# Redesigning a nanobody against a contactin-associated protein

The target was contactin-associated protein like 5-1-like isoform X2, from Acropora digitifera.

Target sequence, possibly one domain of the protein: MQAVGITSELTIPSRSLTAKSSRNGFEPDKGRLHGDGAWSPSNNNNPNDYLELDLQYEFFICAVATQGHPSSNFWTTKYKLLFSVNGIDWSTYKVNGKDKIFNGNSGKEEVVKHSLVSFTRARFLRFQPTEFKNWKALRVEIYGVPVPAGRISRKLIFY

Starting nanobody, numbered sequentially rather than by an antibody scheme: QVQLVESGGGLVQAGGSLRLSCAASGAASDLLMTTWFRQAPGKEREFVAAVLILYGVTTYLPSVKGRFTISRDNAKNTVYLQMSSLKPEDTAVYYCGGETDSSTFSLEDPQYWGQGTQVTVSS

Computed backbone of the complex, before any changes:
């Protein structure tokens, strides 16, 4: 299973990273794993703030990863994951019928990666921080393989 | 319109092996993923293993990894779950589920699934 490529603007353009709100200087396009900034919401008190990624195609998603802010003492310590195929109808990722609360970061640079229980089919994902140190902050990556279209040949999916 | 039928369940001693089969019929060529779940009495349904049909990529519940192997025979439209080193806690009804390219997806509520097959592991 390979990274979708959120670290690269050529792979996932900046317009594909959006959020409900952003702190000035912490815009959604800063939310790329290993980047030089992070996304943060405008305040910490809205439990429904999220960083949203449009992967441009549907993927079978097997894992996600998070980091804190690279220079500030800001990081997300717990988050939910939501997914959608159409960007309109959203489901919370669940394990055994209950919303999964992922353990996030405990520092700036550590990468915390979580395997999903099974493959999750989605084009759109939301990272919804629920707990944090000092300020909610995210840099993210997503891991999976593209969902094949009926007309796409196997040779167009080389990794 | 995919029909899924499980078979191969039964009674086995701890440490033993069974192979479950999930035979797909109807529009079986449209399946992108097949998943095994299990449900023990009084417990919620639990993911066991999945395979992405095109890629051959598999994933497993951590407690069965190394003991169970999911595989496929595309010519027969059949997915297998080879279970080895069975333990009494593996006792459950095992279900296979399937997903195609044209539907909304739910991780724990597959688009198609069968009636289940009982696996009982005695100590």
């Amino acid at each position: 299973m390979q990274a979708v490529g959120i670290t690269s603007e050529l792979t996932i353009p900046s317009r594909s990273l959006t959020a409900k709100s952003s702190r000035n200087g912490f815009e959604p396009d800063k939310g790329r794993l290993h980047g030089d900034g992070a996304w943060s919401p405008s305040n910490n008190n809205n439990p429904n703030d999220y960083l949203e990624l449009d992967l441009q195609y549907e993927f079978f998603i097997c894992a996600v990863a998070t980091q804190g802010h690279p220079s500030s003492n800001f990081w997300t310590t717990k988050y939910k994951l939501l997914f959608s195929v159409n960007g309109i109808d959203w489901s919370t990722y669940k394990v055994n019928g209950k919303d999964k609360i992922f353990n996030g970061n405990s520092g700036k640079e550590e990468v915390v990666k979580h395997s999903l229980v099974s493959f999750t089919r989605a084009r759109f994902l939301r990272f919804q921080p629920t707990e944090f140190k000092n300020w909610k902050a995210l840099r993210v990556e997503i891991y999976g393989v593209p969902v094949p279209a009926g007309r796409i040949s196997r040779k167009l999916i080389f990794y | 319109q995919v029909q899924l039928v499980e078979s191969g369940g039964g009674l086995v001693q701890a440490g033993g092996s069974l192979r479950l089969s999930c035979a797909a019929s109807g529009a079986a060529s449209d399946l992108l993923m097949t998943t095994w779940f299990r449900q023990a009495p009084g417990k919620e349904r639990e993911f066991v293993a999945a395979v992405l049909i095109l890629y051959g990529v598999t994933t497993y519940l951590p407690s069965v990894k190394g003991r169970f192997t999911i595989s496929r025979d595309n010519a027969k439209n059949t997915v297998y779950l080879q279970m080895s080193s069975l333990k009494p806690e593996d006792t459950a009804v095992y279900y296979c589920g399937g997903e195609t390219d044209s539907s909304t997806f739910s991780l724990e509520d597959p688009q198609y699934w069968g009636q289940g097959t009982q696996v009982t592991v005695s100590s």

All structures and binding outcomes here were predicted by computer, and none was measured in an experiment.

## Round 1: p.Thr100Gln

The replacement p.Thr100Gln, in the binder's CDR3 loop, ranked lower than the starting design, which remained the baseline. Thr100 had made a backbone hydrogen bond to the target's Arg121, whereas the variant could not be placed on the target with confidence. Glutamine offers the same backbone atoms, so threonine's short, branched side chain may have helped shape the loop.

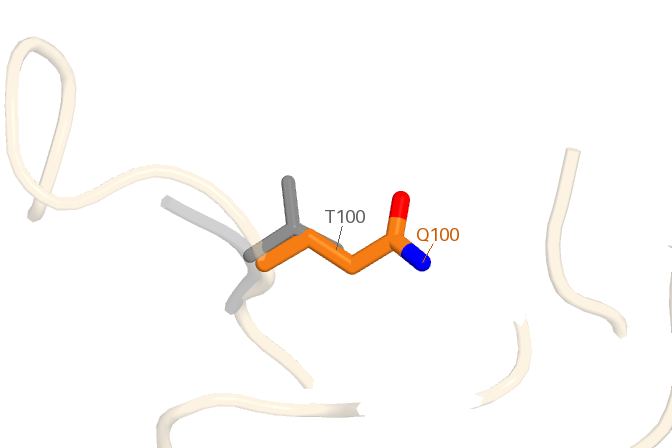
The p.Thr100Gln variant laid onto the baseline pose, with the old side chain gray, the new one orange and no target residue near enough to appear in blue. Each close-up shows one of several predicted models, with close polar atoms joined by dashes; some don't hold up in repeat predictions, and the text doesn't count them.

## Round 2: p.Ser103Ala and p.Phe105Leu

Together, p.Ser103Ala and p.Phe105Leu in CDR3 were predicted to impair binding, and both were dropped. Ser103 had only grazed the target's Arg121, and Phe105 had no consistent target contact, yet the variant had no reliable binding mode. These contacts did not explain the loss, and neither replacement could be blamed alone.

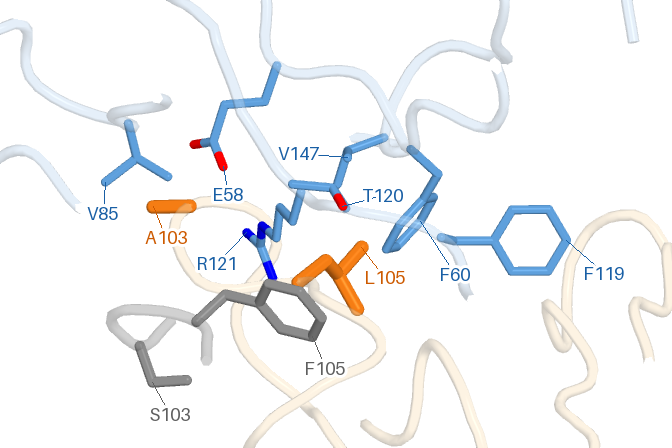
The p.Ser103Ala and p.Phe105Leu variant overlaid on the baseline pose, near target residues including Phe60, Phe119 and Arg121.

## Round 3: p.Leu107Phe

Predicted affinity was lower with p.Leu107Phe, also in CDR3, so leucine stayed. It had lightly brushed the target's Lys94 and Ser118; with phenylalanine, the nanobody's placement became uncertain. A larger, rigid ring may have fitted poorly at this edge of the interface.

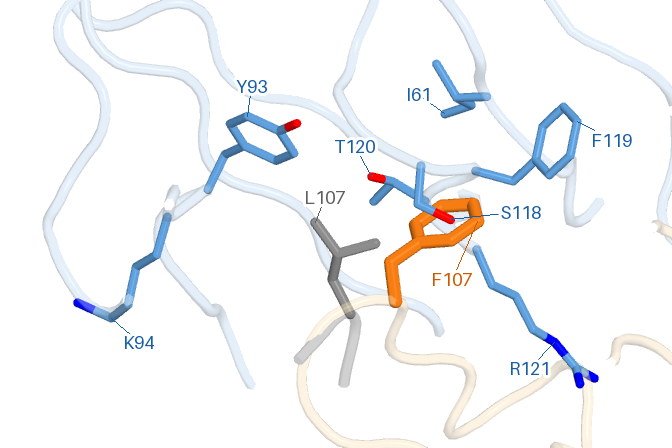
The p.Leu107Phe variant superimposed on the baseline pose, with target residues including Lys94 and Ser118.

## Round 4: p.Asp101Lys

The CDR3 charge reversal p.Asp101Lys ranked higher and became the baseline. Aspartate and lysine both made a backbone hydrogen bond to the target's Arg121, so the contacts left the gain unexplained. Simple charge matching would have suggested the opposite result, since a positive side chain replaced a negative one near an arginine.

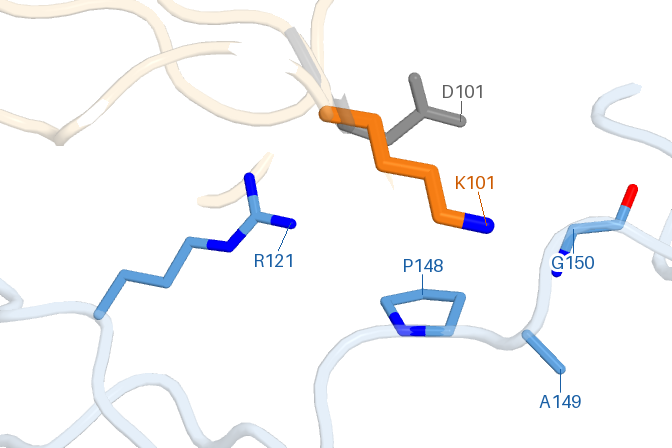
The p.Asp101Lys site with the target's Arg121, Pro148, Ala149 and Gly150.

## Round 5: p.Val57Leu

In CDR2, p.Val57Leu brought a predicted gain and was carried forward. Valine had rested against the target's Met1 and Phe119; leucine kept Met1 and exchanged Phe119 for Val145. Its longer reach may have suited this hydrophobic patch, even though the binder's Tyr55 stopped packing against target Pro146.

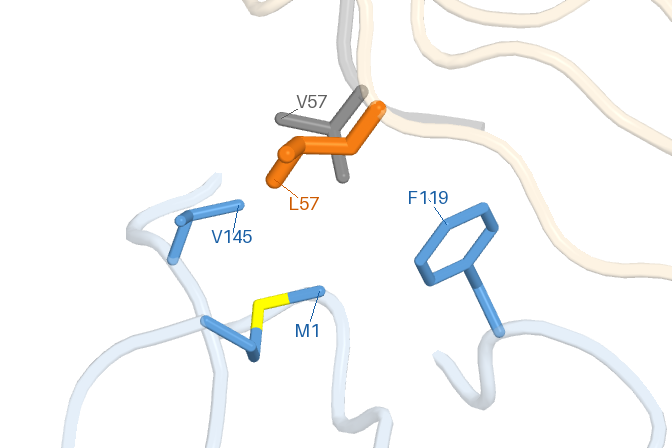
The p.Val57Leu site with the target's Met1, Phe119 and Val145.

## Round 6: p.Leu57Ile

With p.Leu57Ile, the ranking was essentially unchanged, and the baseline kept leucine. Isoleucine touched the target's Met1 and Phe119 instead of Met1 and Val145, while the binder's Thr59 lost a hydrogen bond to the backbone of target Val117. Isoleucine had valine's partners but roughly leucine's rank, suggesting that the extra carbon mattered more than reaching Val145.

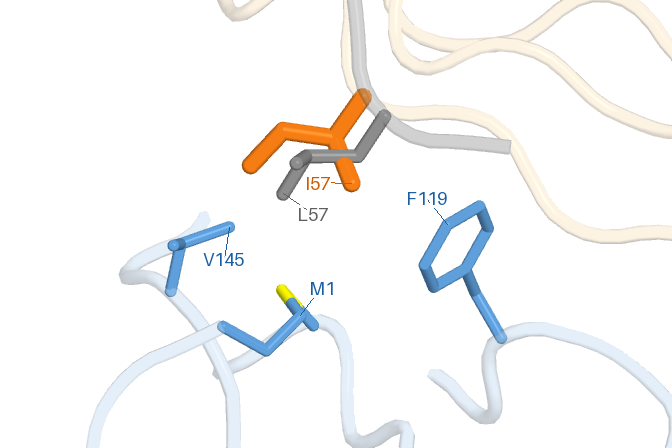
The p.Leu57Ile replacement beside target residues Met1, Phe119 and Val145.

## Round 7: p.Leu52Asn and p.Tyr55Ala

The CDR2 pair p.Leu52Asn and p.Tyr55Ala ranked far worse and was discarded. Leu52 had nestled against the target's Phe60 and Phe119, while Tyr55 lay on target Val145 and hydrogen-bonded to the backbone of Pro146. No dependable complex emerged for the variant. Asparagine brought a polar amide to a greasy site, and alanine removed both ring and hydroxyl; either or both could have been responsible.

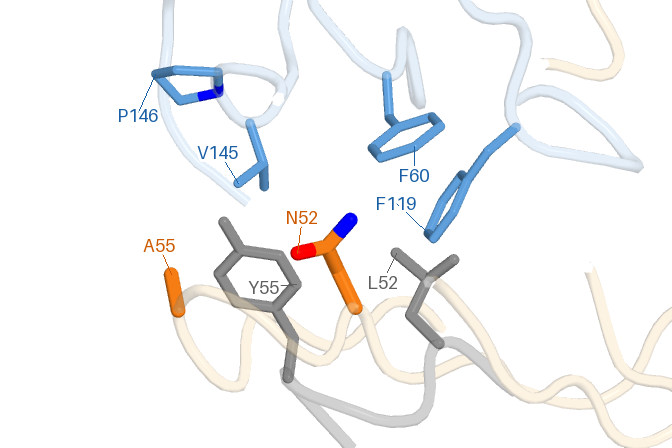
The p.Leu52Asn and p.Tyr55Ala sites with the target's Phe60, Phe119, Val145 and Pro146.

## Round 8: p.Glu99Arg

A large predicted loss followed p.Glu99Arg in CDR3, so glutamate was retained. In the baseline, Glu99 formed a salt bridge with the target's Arg121; the variant had no trustworthy placement. The likely reason was that an attraction between opposite charges had given way to repulsion between arginines.

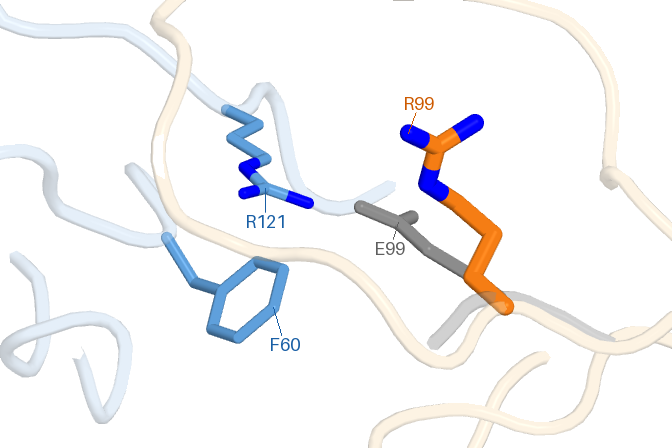
The p.Glu99Arg variant laid onto the baseline pose, with the target's Phe60 and Arg121.

## Round 9: p.Leu54Phe and p.Thr59Ser

Combining p.Leu54Phe and p.Thr59Ser in CDR2 was predicted to improve binding, and both entered the baseline. Leu54 had touched only the target's Pro148. Phe54 kept that contact, extended to Ser153 and the helical residues Arg154 and Ile157, and made a backbone hydrogen bond to Arg154.

Like the baseline's threonine, Ser59 hydrogen-bonded to the backbone of target Val117 and touched Phe119, but it gave up Ser118. The broad aromatic ring looked the likelier source of the gain, though this round alone could not separate the replacements.

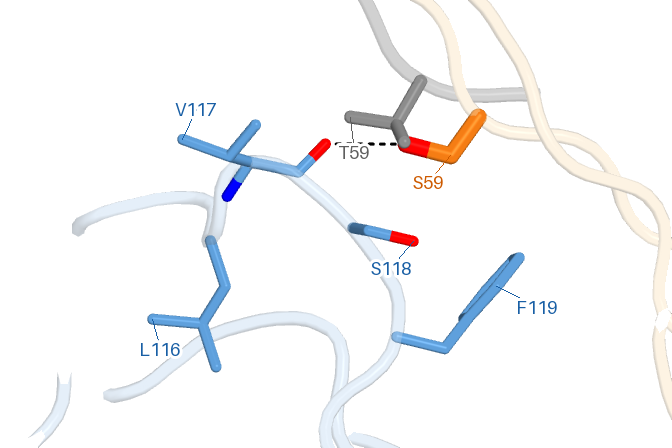
The p.Thr59Ser site with the target's Leu116, Val117, Ser118 and Phe119.

## Round 10: p.Leu32Thr and p.Tyr55Phe

Predicted affinity was far lower with p.Leu32Thr in CDR1 and p.Tyr55Phe in CDR2, and neither was kept. Leu32 had packed against the target's Phe60 and Pro148, and Tyr55 against Val145 and Pro148, with a hydrogen bond to the Pro146 backbone. The variant's binding geometry was unresolved. Threonine offers less hydrophobic surface and phenylalanine lacks tyrosine's hydroxyl, so each was a plausible cause.

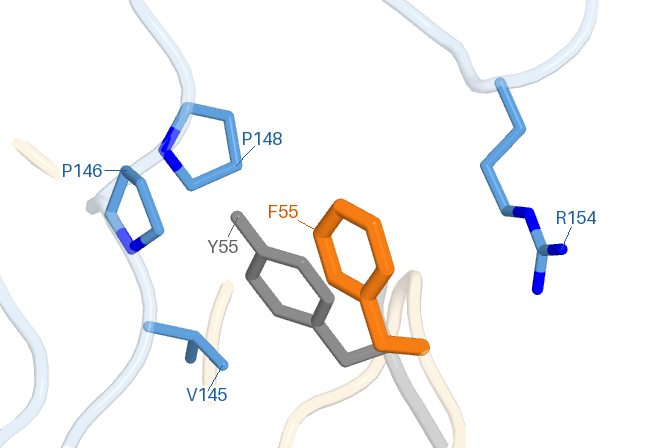
The p.Tyr55Phe replacement overlaid on the baseline pose, with the target's Val145, Pro146, Pro148 and Arg154.

## Round 11: p.Leu52Val

Shortening a CDR2 side chain with p.Leu52Val ranked lower, leaving the baseline intact. Valine still reached the target's Phe60 and Phe119, but its neighbors' contacts shifted. Binder Met33 gained target Phe60, while binder Leu32 lost target Pro148 and binder Ala50 lost target Phe119. Leucine's length may have supported the packing around it.

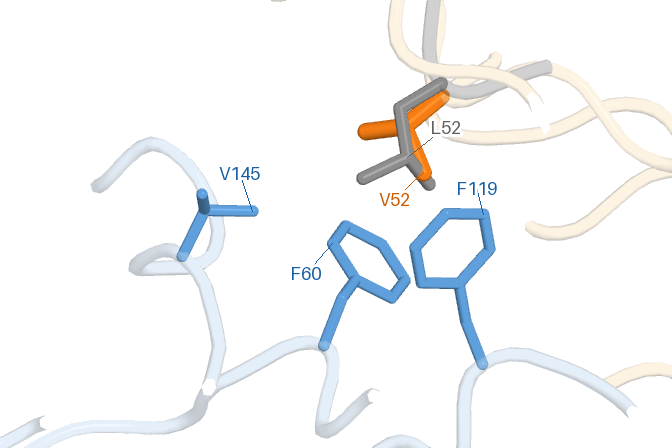
The p.Leu52Val site with the target's Phe60, Phe119 and Val145.

## Round 12: p.Ser59Tyr

The CDR2 replacement p.Ser59Tyr was predicted to impair binding severely and was set aside. Serine had hydrogen-bonded to the backbone of target Val117 and leaned on Phe119; with tyrosine, no convincing arrangement was found. Tyrosine also has a hydroxyl, but carries it beyond a ring that was probably too bulky so near the target's backbone.

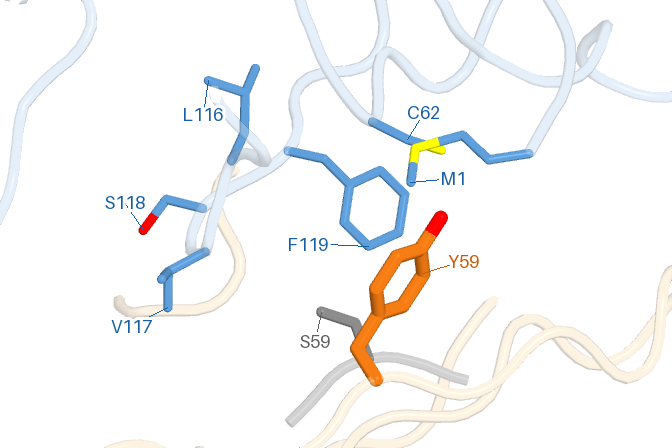
The p.Ser59Tyr site among target residues including Val117, Ser118 and Phe119.

## Round 13: p.Ser59Thr

The reversion p.Ser59Thr ranked about level with the baseline, which kept serine. Threonine preserved the hydrogen bond to target Val117 and the contact with Phe119, and regained Ser118. Because this variant retained the binder's Phe54, it pointed to p.Leu54Phe as the source of the predicted gain in round 9. Phe54 also lost its backbone hydrogen bond to target Arg154 here, suggesting that its packing counted for more.

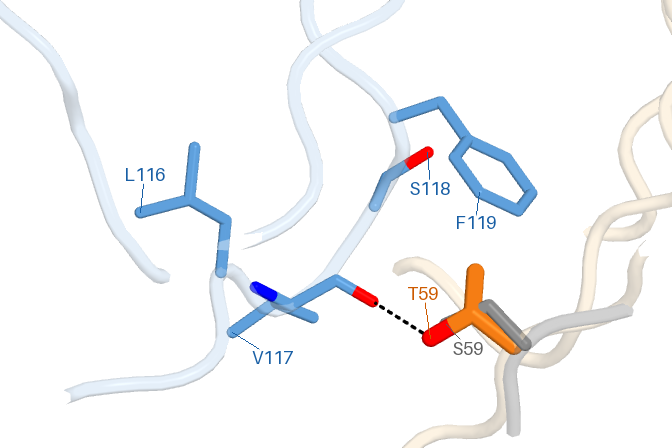
The p.Ser59Thr replacement beside the target's Leu116, Val117, Ser118 and Phe119.

## Round 14: p.Ala50Met

In CDR2, p.Ala50Met gave a predicted loss and was not adopted. Alanine had touched the target's Phe119, and methionine added Ser118, but the binder's Met33 switched from target Phe119 to Phe60. The longer side chain may have crowded its neighbor, costing more than the added contact was worth.

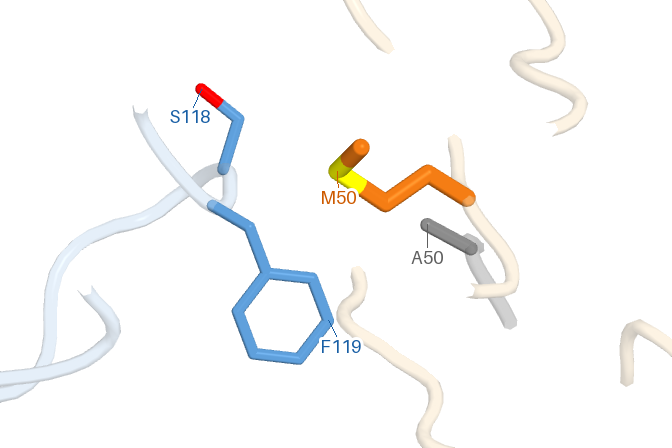
The p.Ala50Met site with the target's Ser118 and Phe119.

## Round 15: p.Ser59Trp

With p.Ser59Trp, the design ranked far lower, and serine stayed. Its hydrogen bond to the backbone of target Val117 and its contact with Phe119 gave way to a complex too uncertain to interpret. Serine and threonine ranked alike here while tyrosine and tryptophan both fell sharply, consistent with a tight space suited to a small hydroxyl-bearing residue.

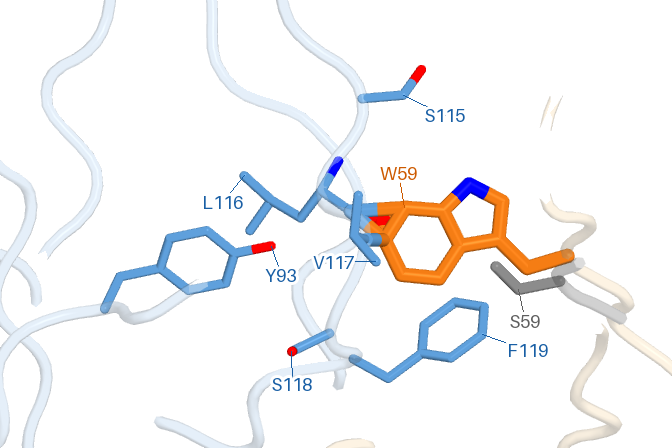
The p.Ser59Trp site among target residues including Tyr93, Val117, Ser118 and Phe119.

## The resulting design

The best design came from round 9 and carried p.Leu54Phe, p.Val57Leu, p.Thr59Ser and p.Asp101Lys. It ranked far higher than the starting nanobody, and its interface was predicted with moderate confidence.

Final sequence: QVQLVESGGGLVQAGGSLRLSCAASGAASDLLMTTWFRQAPGKEREFVAAVLIFYGLTSYLPSVKGRFTISRDNAKNTVYLQMSSLKPEDTAVYYCGGETKSSTFSLEDPQYWGQGTQVTVSS

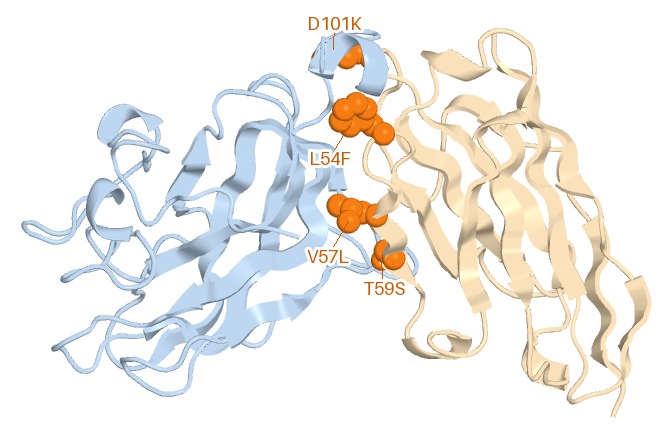
The whole final complex, with the target pale blue, the binder pale orange and side chains that differ from the start as orange spheres.

## What this target wants from a binder

The predictions favored hydrophobic cover for the target's Phe60 and Phe119, supplied by the binder's Leu32, Met33, Ala50 and Leu52, with framework Phe47 against target Val117 and Ser118. Nearby, they preferred phenylalanine at binder position 54, reaching from target Pro148 to Ile157, and leucine or isoleucine at binder position 57.

The favored polar contacts ran from the binder's Tyr55 to the target's Pro146 backbone, and from serine or threonine at binder position 59 to the target's Val117 backbone. Around target Arg121, the predictions favored a binder with acidic Glu99 for the salt bridge, plus Thr100 and Lys101, both bonding through their backbones.

In the binder, they disfavored large rings at position 59, arginine at 99, methionine at 50, valine at 52, glutamine at 100 and phenylalanine at 107. Changing Tyr55 while making Leu32 or Leu52 polar brought large predicted losses, and even the peripheral Ser103 and Phe105, tested only as a pair, ranked better left alone.